# Tuning a nanobody against a Phytophthora C1q domain

The target, from a Phytophthora C1q domain-containing protein: MAYTFDLDPVSAERIEELESKLRDQQNEVTRMSRVESKLQEELTRLKAELEAAQVVSFIQLEATGANGLSWLCWKGTESDDFKVTGANSVVKVRRPGVYRVVAFVSCLSSNYRHTVDLLKKGISIQSAWCNNARGHYTTTPLGLTTRLLAGDVLSVKCHATTSGTSYLSIERLGN

The starting nanobody, 113 residues long: QVQLQESGGGLVQAGGSLRLSCAASGNSFSTDAYGWYRQAPGKEREFVAAIDNNGKTDYADSVKGRFTISRDNAKNTVYLQMNSLKPEDTAVYYCASYFGDYWGQGTQVTVSS

In silico complex, binder last:
């Protein structure tokens, strides 16, 4: 049979002290575990927000003509981030960010010095000459990377006679 | 907030004239382009005329030679002078900004035979 075991007063006091310290350490581990859990939740939320903010979005549009203001009239599928308005002649961006804008403008060359212009809010931000030998079709490229604000609008003006199909691609690269 | 307010509509006999006005509030009038559209009962809204910030104009074929769009940047106002009106011109006329994508409430034009 096991013996009855009596602790001397010093050993009993020491055991109580160690048990109190153990309880304090257990409470601290629980607190740290709770903090870790909250930090993990925050990291998960921030990672999801970062991935959503980095979503690349774009629109691709075609035009076979211009209106009487010489603005190309676009056809294509709108998306959550791009709206075609202004009787199909204006593209509005809905998100701020850095954008790549590329256009290929198809026109019939003439003897006159005509330009193709990429416009932001009606103000030219890039121009190119569309001069070639008279009577020849030409494709005039425009392209830039620029920061746009939410609600900024883009349009393309062609001062020469349009002929064939023109293309516009607008891609959001990020914040 | 930008608002567009049309005025000048009414009843007129065929061959008559009306002048519509569109007053714009806001800071961007001089850099925007504006258009007039119309909608007859049971029909889709159709283009009538447009003017850009440099004063270049465009017209629907059905109104060329009869209608004139103009703008006064000092008054933040776009005008549509409608001459030689026909019963087919009967519609609600709307002013729209192109870059702001705003529309007015419309003004009724009725052309009687």
């Amino acid at each position: 049979m096991a013996y009855t075991f009596d602790l001397d007063p010093v050993s009993a006091e020491r055991i109580e002290e160690l048990e109190s310290k153990l309880r304090d350490q257990q409470n601290e581990v629980t607190r740290m575990s709770r903090v870790e859990s909250k930090l993990q939740e925050e990291l998960t939320r921030l990672k999801a927000e970062l991935e959503a903010a980095q979503v690349v979005s774009f629109i691709q549009l075609e035009a076979t003509g211009a209106n009487g203001l010489s603005w190309l009239c676009w056809k294509g599928t709108e998306s959550d981030d791009f709206k075609v308005t202004g009787a199909n002649s204006v593209v509005k961006v809905r998100r701020p960010g850095v954008y790549r804008v590329v256009a290929f403008v198809s026109c019939l060359s003439s003897n006159y010095r005509h330009t193709v212009d990429l416009l932001k809010k009606g103000i030219s931000i890039q121009s190119a000459w569309c001069n070639n030998a008279r009577g020849h079709y030409t494709t005039t490229p425009l392209g830039l990377t620029t920061r746009l604000l939410a609600g900024d609008v883009l349009s393309v003006k062609c001062h020469a006679t349009t002929s064939g199909t023109s293309y516009l691609s607008i891609e959001r690269l990020g914040n | 907030q930008v608002q567009l307010q049309e005025s000048g509509g009414g009843l007129v006999q065929a061959g008559g004239s009306l002048r519509l006005s569109c007053a714009a509030s806001g800071n961007s009038f001089s850099t925007d382009a504006y258009g007039w559209y119309r909608q007859a009962p049971g029909k889709e809204r159709e283009f009538v005329a447009a003017i850009d910030n440099n004063g270049k104009t465009d017209y629907a074929d059905s109104v060329k030679g009869r209608f004139t769009i103009s703008r006064d940047n000092a008054k933040n106002t776009v005008y549509l002078q409608m001459n030689s009106l026909k019963p087919e011109d009967t519609a609600v006329y709307y002013c729209a900004s192109y870059f702001g994508d705003y529309w007015g409430q419309g003004t009724q034009v009725t052309v009687s035979s």

The site spans the target's strand residues K83, T85, S89, V90, K92, V153 and K157, and its loop residues N67, G68, L69, W71, G86, A87, K121 and G122. It mixes hydrophobic side chains with positively charged lysines. Numbering is sequential along each chain, with no antibody scheme applied.

At the start, the nanobody's A33 (CDR1) and Y98 and F99 (CDR3) gather around the target's W71. Its CDR2 lies along target G68 and L69, while its D52 and D101 form salt bridges with target K157 and K83, respectively.

All structures here are computed, as is every verdict on whether a mutation strengthens, weakens or maintains binding. Each variant is built on and compared with the baseline, the best design up to that point.

## 1. D52->Y/D58->G

This pair of CDR2 mutations scores far below the starting design. Y52 reaches the target's W71 but gives up the salt bridge to K157, and G58 loses the aspartate's hydrogen bond to the backbone of target G68. The nanobody's framework gains some contacts, while its A33 comes off W71. The tyrosine may crowd that spot, though this variant alone cannot separate the mutations.

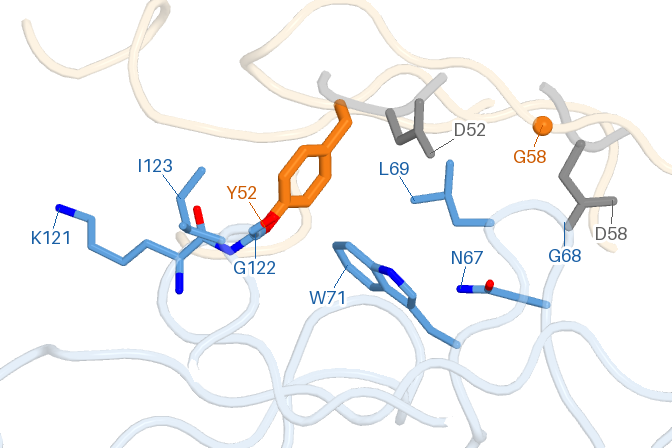
D52->Y/D58->G near target G68, L69 and W71, with old side chains in gray, new ones in orange and target residues in blue. The close-ups each come from a single predicted structure, whose polar contacts are dashed; only those that persist from model to model count as bonds in the text.

## 2. N54->D/G100->D

Predicted affinity increases with these two aspartates, and the variant becomes the baseline. Before and after, position 54 in CDR2 only grazes the target's K157, and position 100 in CDR3 only grazes K92. No salt bridge forms, so the gain may reflect longer-range attraction to the lysines. Either mutation could be responsible.

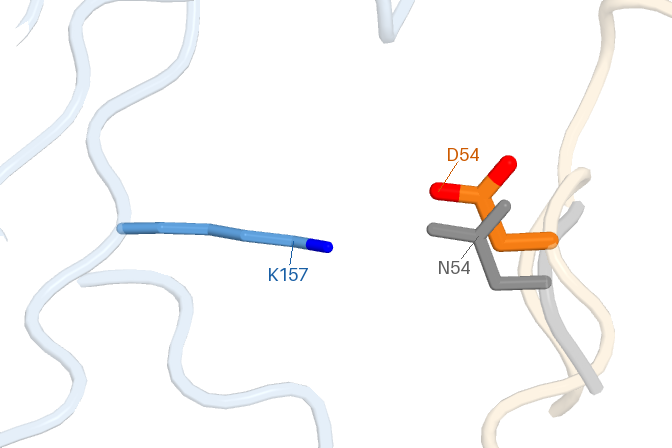
N54->D beside target K157.

## 3. D58->G

On its own, the glycine ranks higher and joins the baseline. Position 58 loses its hydrogen bond and most of its contact with target G68 and L69, and the D52 salt bridge to K157 goes too. In exchange, the nanobody's Y37 settles against target A87, F47 against G68, and A50 against L69.

Removing the side chain probably lets this face of the nanobody sit closer. The result also makes D52->Y the likelier cause of the drop in variant 1.

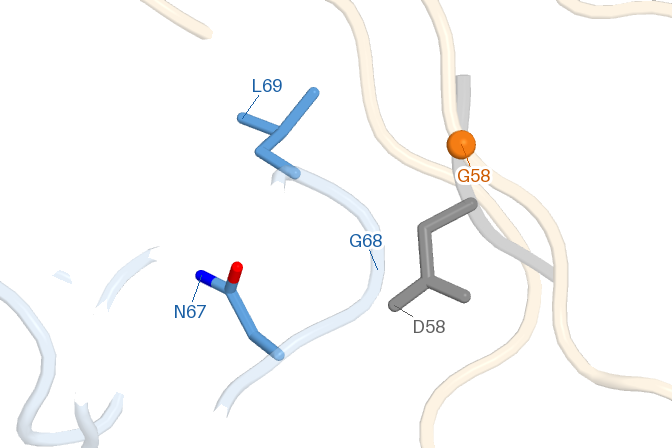
D58->G next to target N67, G68 and L69.

## 4. Y98->I/D100->V

With these CDR3 mutations, predicted affinity decreases sharply. In the baseline, Y98 rests on the target's W71 and G86, and its backbone hydrogen-bonds to T85 and G86. I98 retains only the W71 contact. V100 remains at the fringe of target K92, now without a complementary charge. A branched side chain may be a poor substitute for the flat ring at 98, but both mutations could contribute.

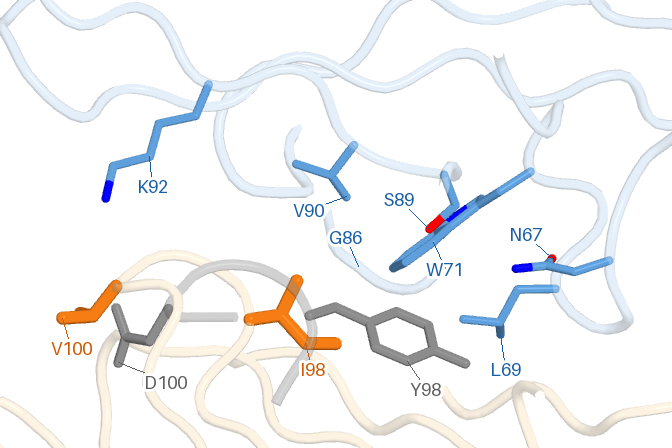
Y98->I/D100->V with target W71, G86, V90 and K92.

## 5. Y98->F

Phenylalanine scores level with the baseline and is not adopted. It reproduces the tyrosine's packing on target W71 and G86, along with the backbone hydrogen bonds to T85 and G86. The hydroxyl appears dispensable here.

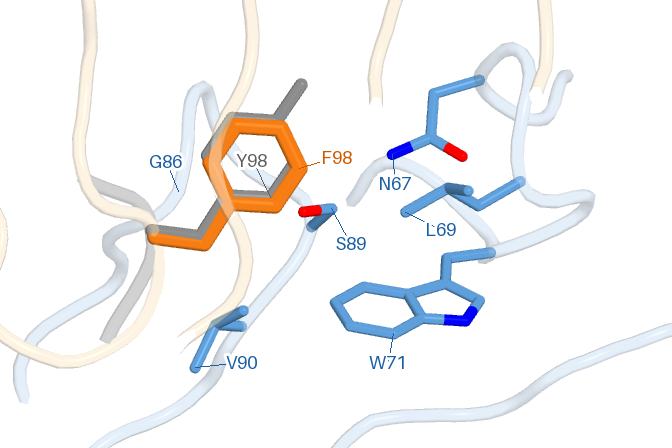
Y98->F among target L69, W71 and G86.

## 6. F99->Y

Adding a hydroxyl at this CDR3 position leaves predicted affinity essentially unchanged, so the baseline stays. Both rings nestle among the target's W71, V90, K121 and V153, with the nanobody's backbone bonded to K92. Y99 adds a hydrogen bond to the backbone of target G122, but the nanobody's N53 loses its bond to the backbone of K121. The two effects may cancel.

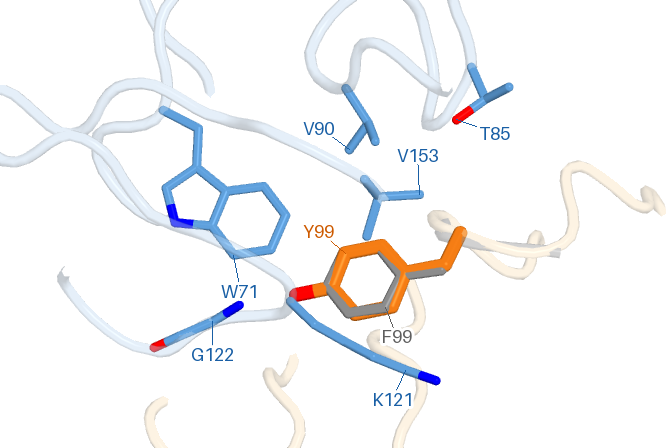
F99->Y with target W71, V90, K121, G122 and V153.

## 7. T31->N/K56->R/Y98->F/F99->L

The four mutations together rank much worse than the baseline. N31 in CDR1 stays marginal, and R56 in CDR2 touches the target's H159 while still holding a positive charge near K157. L99 keeps the phenylalanine's packing partners, but positions 98 and 99 lose their backbone hydrogen bonds. The nanobody's D101 also loses its salt bridge to target K83, although D52 regains one with K157.

Since Y98->F was harmless alone, the leucine is a plausible suspect for unsettling CDR3, though it is not isolated here.

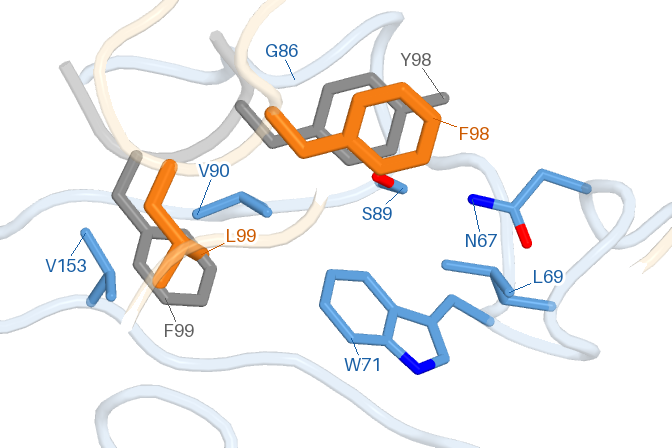
F99->L and Y98->F near target L69, W71, G86, V90 and V153.

## 8. Y98->G

Glycine at 98 scores far below the baseline, and the complex no longer has a reliable predicted pose. The mutation removes the ring that lay on target W71 and G86. It also makes the chain more flexible just where it bonded to T85 and G86, so both packing and loop shape probably suffer.

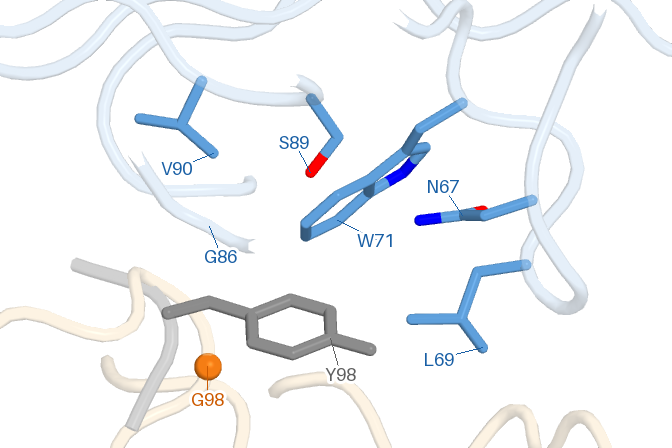
Y98->G with target L69, W71 and G86.

## 9. D54->N/T57->N/Y98->F/F99->Y

This combination ranks better, and all four mutations carry forward. F98 preserves the contacts of Y98, while Y99 keeps those of F99 and again bonds to the backbone of target G122. This time the nanobody's N53 retains its bond to K121, and its D52 gains packing on W71.

In CDR2, the restored N54 just brushes target G122, and N57 is as peripheral as the threonine was. Neither aromatic swap helped alone, so the gain may come from CDR2 or from the mutations acting together.

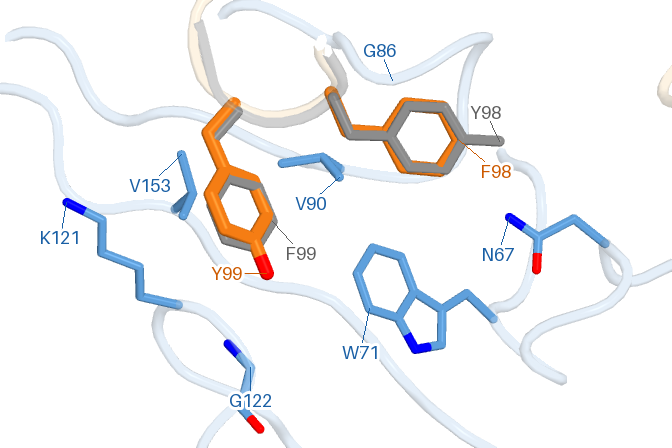
F99->Y and Y98->F with target W71, G86, V90, K121 and G122.

## 10. I51->V/Y99->H

Predicted affinity decreases steeply for this pair. Position 51 in CDR2 hardly meets the target's L69 with either side chain. H99 still touches target K121 and V153, but loses W71, V90 and the hydrogen bond to G122. A new salt bridge from the nanobody's D100 to K92 does not compensate. The smaller, more polar ring probably fills the hydrophobic pocket poorly.

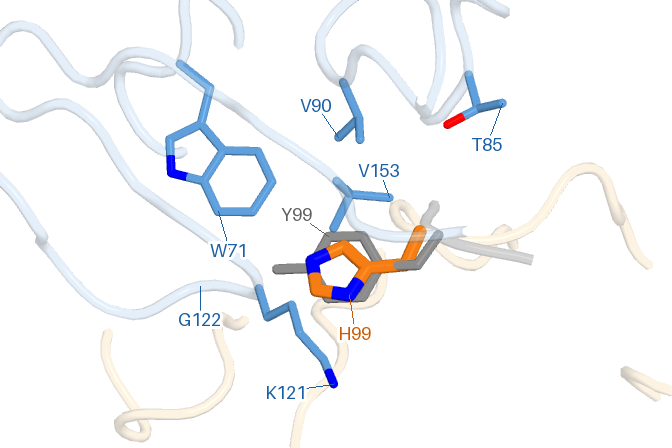
Y99->H amid target W71, V90, K121, G122 and V153.

## 11. S28->T/S30->R

These CDR1 mutations rank alongside the baseline and are not kept. Neither position makes lasting contact with the target before or after, which likely explains why even an added charge has little effect.

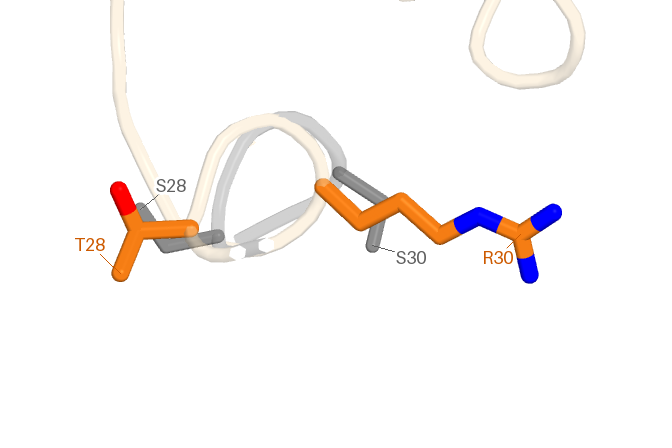
S28->T/S30->R, with no target residue near enough to draw.

## 12. S28->T

Threonine alone also brings no real change in predicted affinity, and the baseline holds. Like the serine, it stays clear of the target, so its extra methyl group has nothing there to pack against.

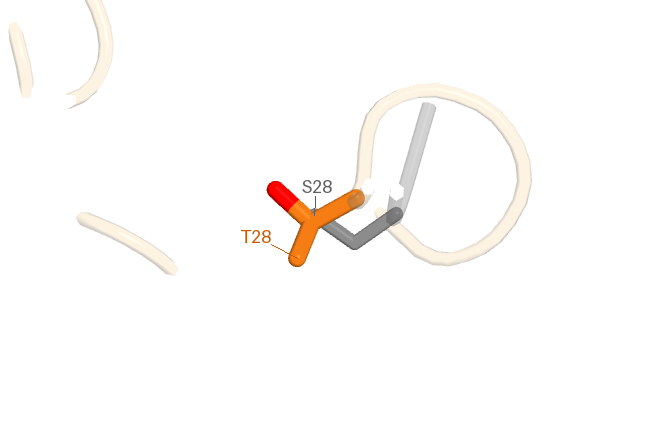
S28->T, with no target residue within drawing range.

## 13. G58->L/Y59->W

The variant ranks far lower and cannot be placed on the target with confidence. In the baseline, these CDR2 residues skim the target's loop around G68. Both replacements are bulkier, and leucine refills the space opened in variant 3. Crowding is a reasonable guess, but there is no trustworthy pose to confirm it.

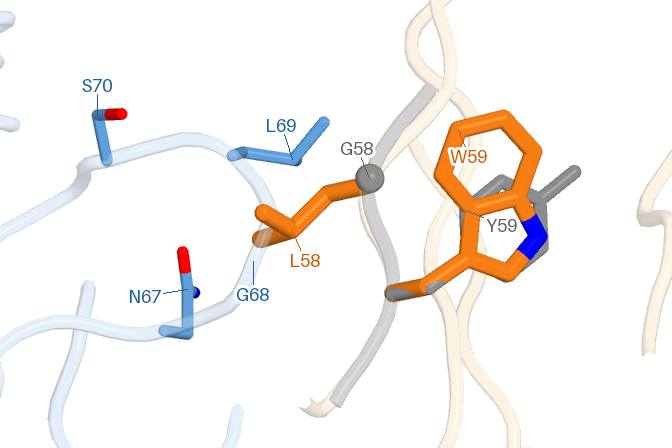
G58->L/Y59->W laid onto the earlier design's pose, beside target N67, G68, L69 and S70.

## 14. D52->I/N54->T/G58->S/Y99->V

This set falls well short of the baseline, scoring far below it with no dependable binding pose. Valine cannot match the reach of Y99 from target W71 to G122. Meanwhile, CDR2 changes at D52, which touched W71, and regains a side chain at 58. The damage cannot be assigned to any single mutation.

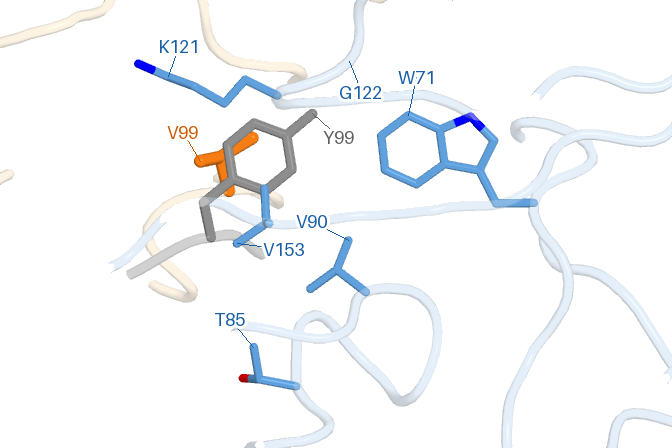
Y99->V with target W71, V90, K121, G122 and V153.

## 15. I51->M/D52->S/Y59->R/D101->R

Here predicted affinity decreases greatly, and the pose becomes uncertain. The nanobody's D101 had paired with target K83 and rested on T85, so arginine puts a positive charge where a negative one fitted. Overall, the variant removes two acids and adds two arginines against a lysine-rich site. Repulsion is plausible, though the altered CDR2 shape could matter too.

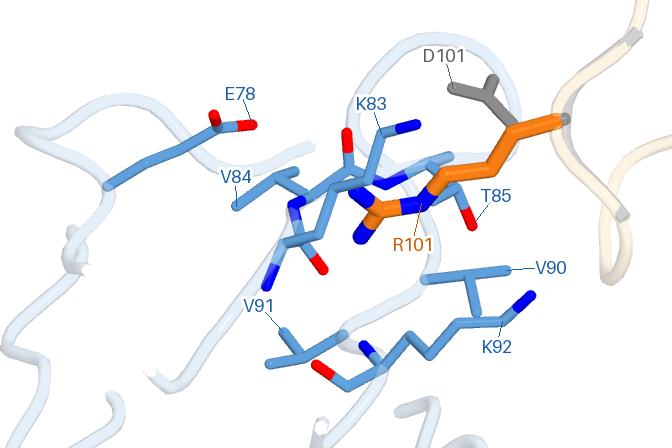
D101->R laid onto the earlier design's pose, near target K83, T85 and K92.

## 16. Y99->L

Leucine alone ranks much worse. It holds on to target W71 and V153 but loses V90, K121 and the hydrogen bonds to K92 and G122. The nanobody's D52, N53 and F98 also lose interactions, with W71, K121 and T85, respectively. Hydrophobicity alone seems insufficient at 99, where a large ring probably helps position its neighbors as well.

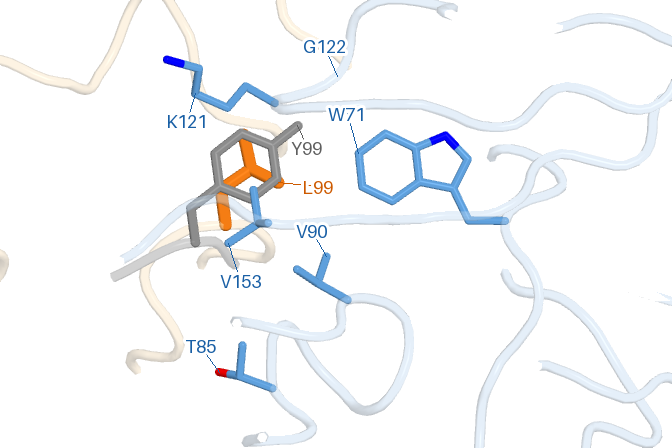
Y99->L among target W71, V90, K121, G122 and V153.

## 17. N57->T/F98->G/Y99->L/D100->G

These mutations score far below the baseline and leave no convincing pose. Positions 57 and 100 were peripheral, but the variant removes both CDR3 rings that lay on target W71. Glycine at 98 and leucine at 99 were each very costly alone, so they probably account for much of the drop.

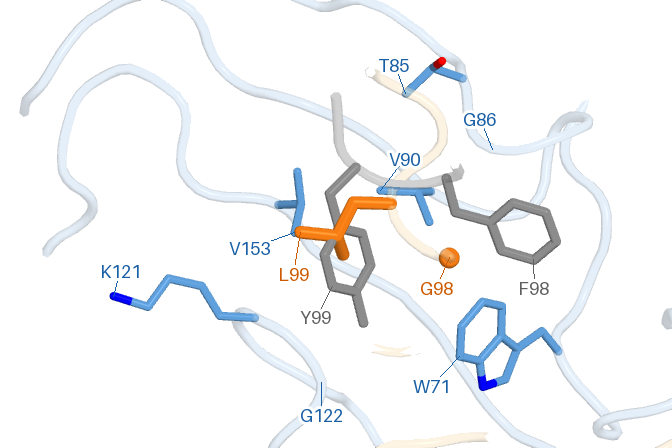
Y99->L and F98->G with target W71, T85, G86, V90 and V153.

## What the predictions favor

The best design is variant 9: QVQLQESGGGLVQAGGSLRLSCAASGNSFSTDAYGWYRQAPGKEREFVAAIDNNGKNGYADSVKGRFTISRDNAKNTVYLQMNSLKPEDTAVYYCASFYDDYWGQGTQVTVSS

It differs from the start by T57->N/D58->G/Y98->F/F99->Y/G100->D. It ranks far higher than the starting nanobody, and its interface is predicted with confidence.

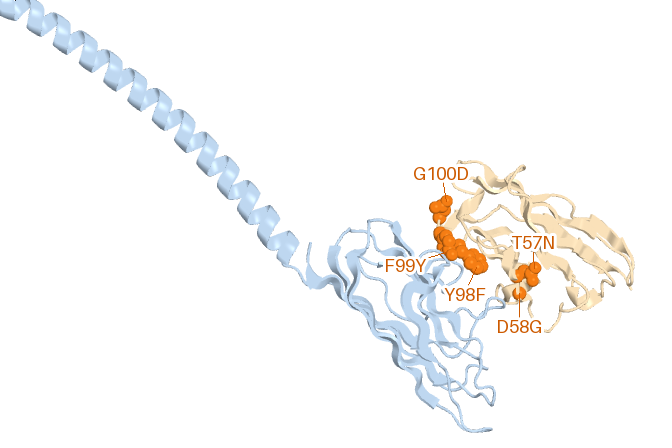
The final complex, with the target in pale blue, the nanobody in pale orange and side chains that differ from the start as orange spheres.

Above all, the predictions favor two large aromatic residues in CDR3 against the target's W71. Position 98 lies over target G86, and position 99 fills the pocket lined by V90, K121 and V153. Phenylalanine or tyrosine works at either, with their backbones hydrogen-bonding to target T85, G86 and K92. Every variant with a smaller or nonaromatic residue at these positions fares much worse.

Glycine is favored at nanobody position 58, apparently allowing Y37, F47 and A50 to meet the target's A87, G68 and L69. The best design also keeps A33 and D52 against W71, N53 bonded to the backbone of K121, and the acidic D101 paired with K83.

Added bulk at 52, 58 and 59 and a positive charge at 101 look best avoided, though that evidence comes from combined mutations. The changes tried at CDR1 positions 28 and 30, away from the target, make little difference to predicted binding.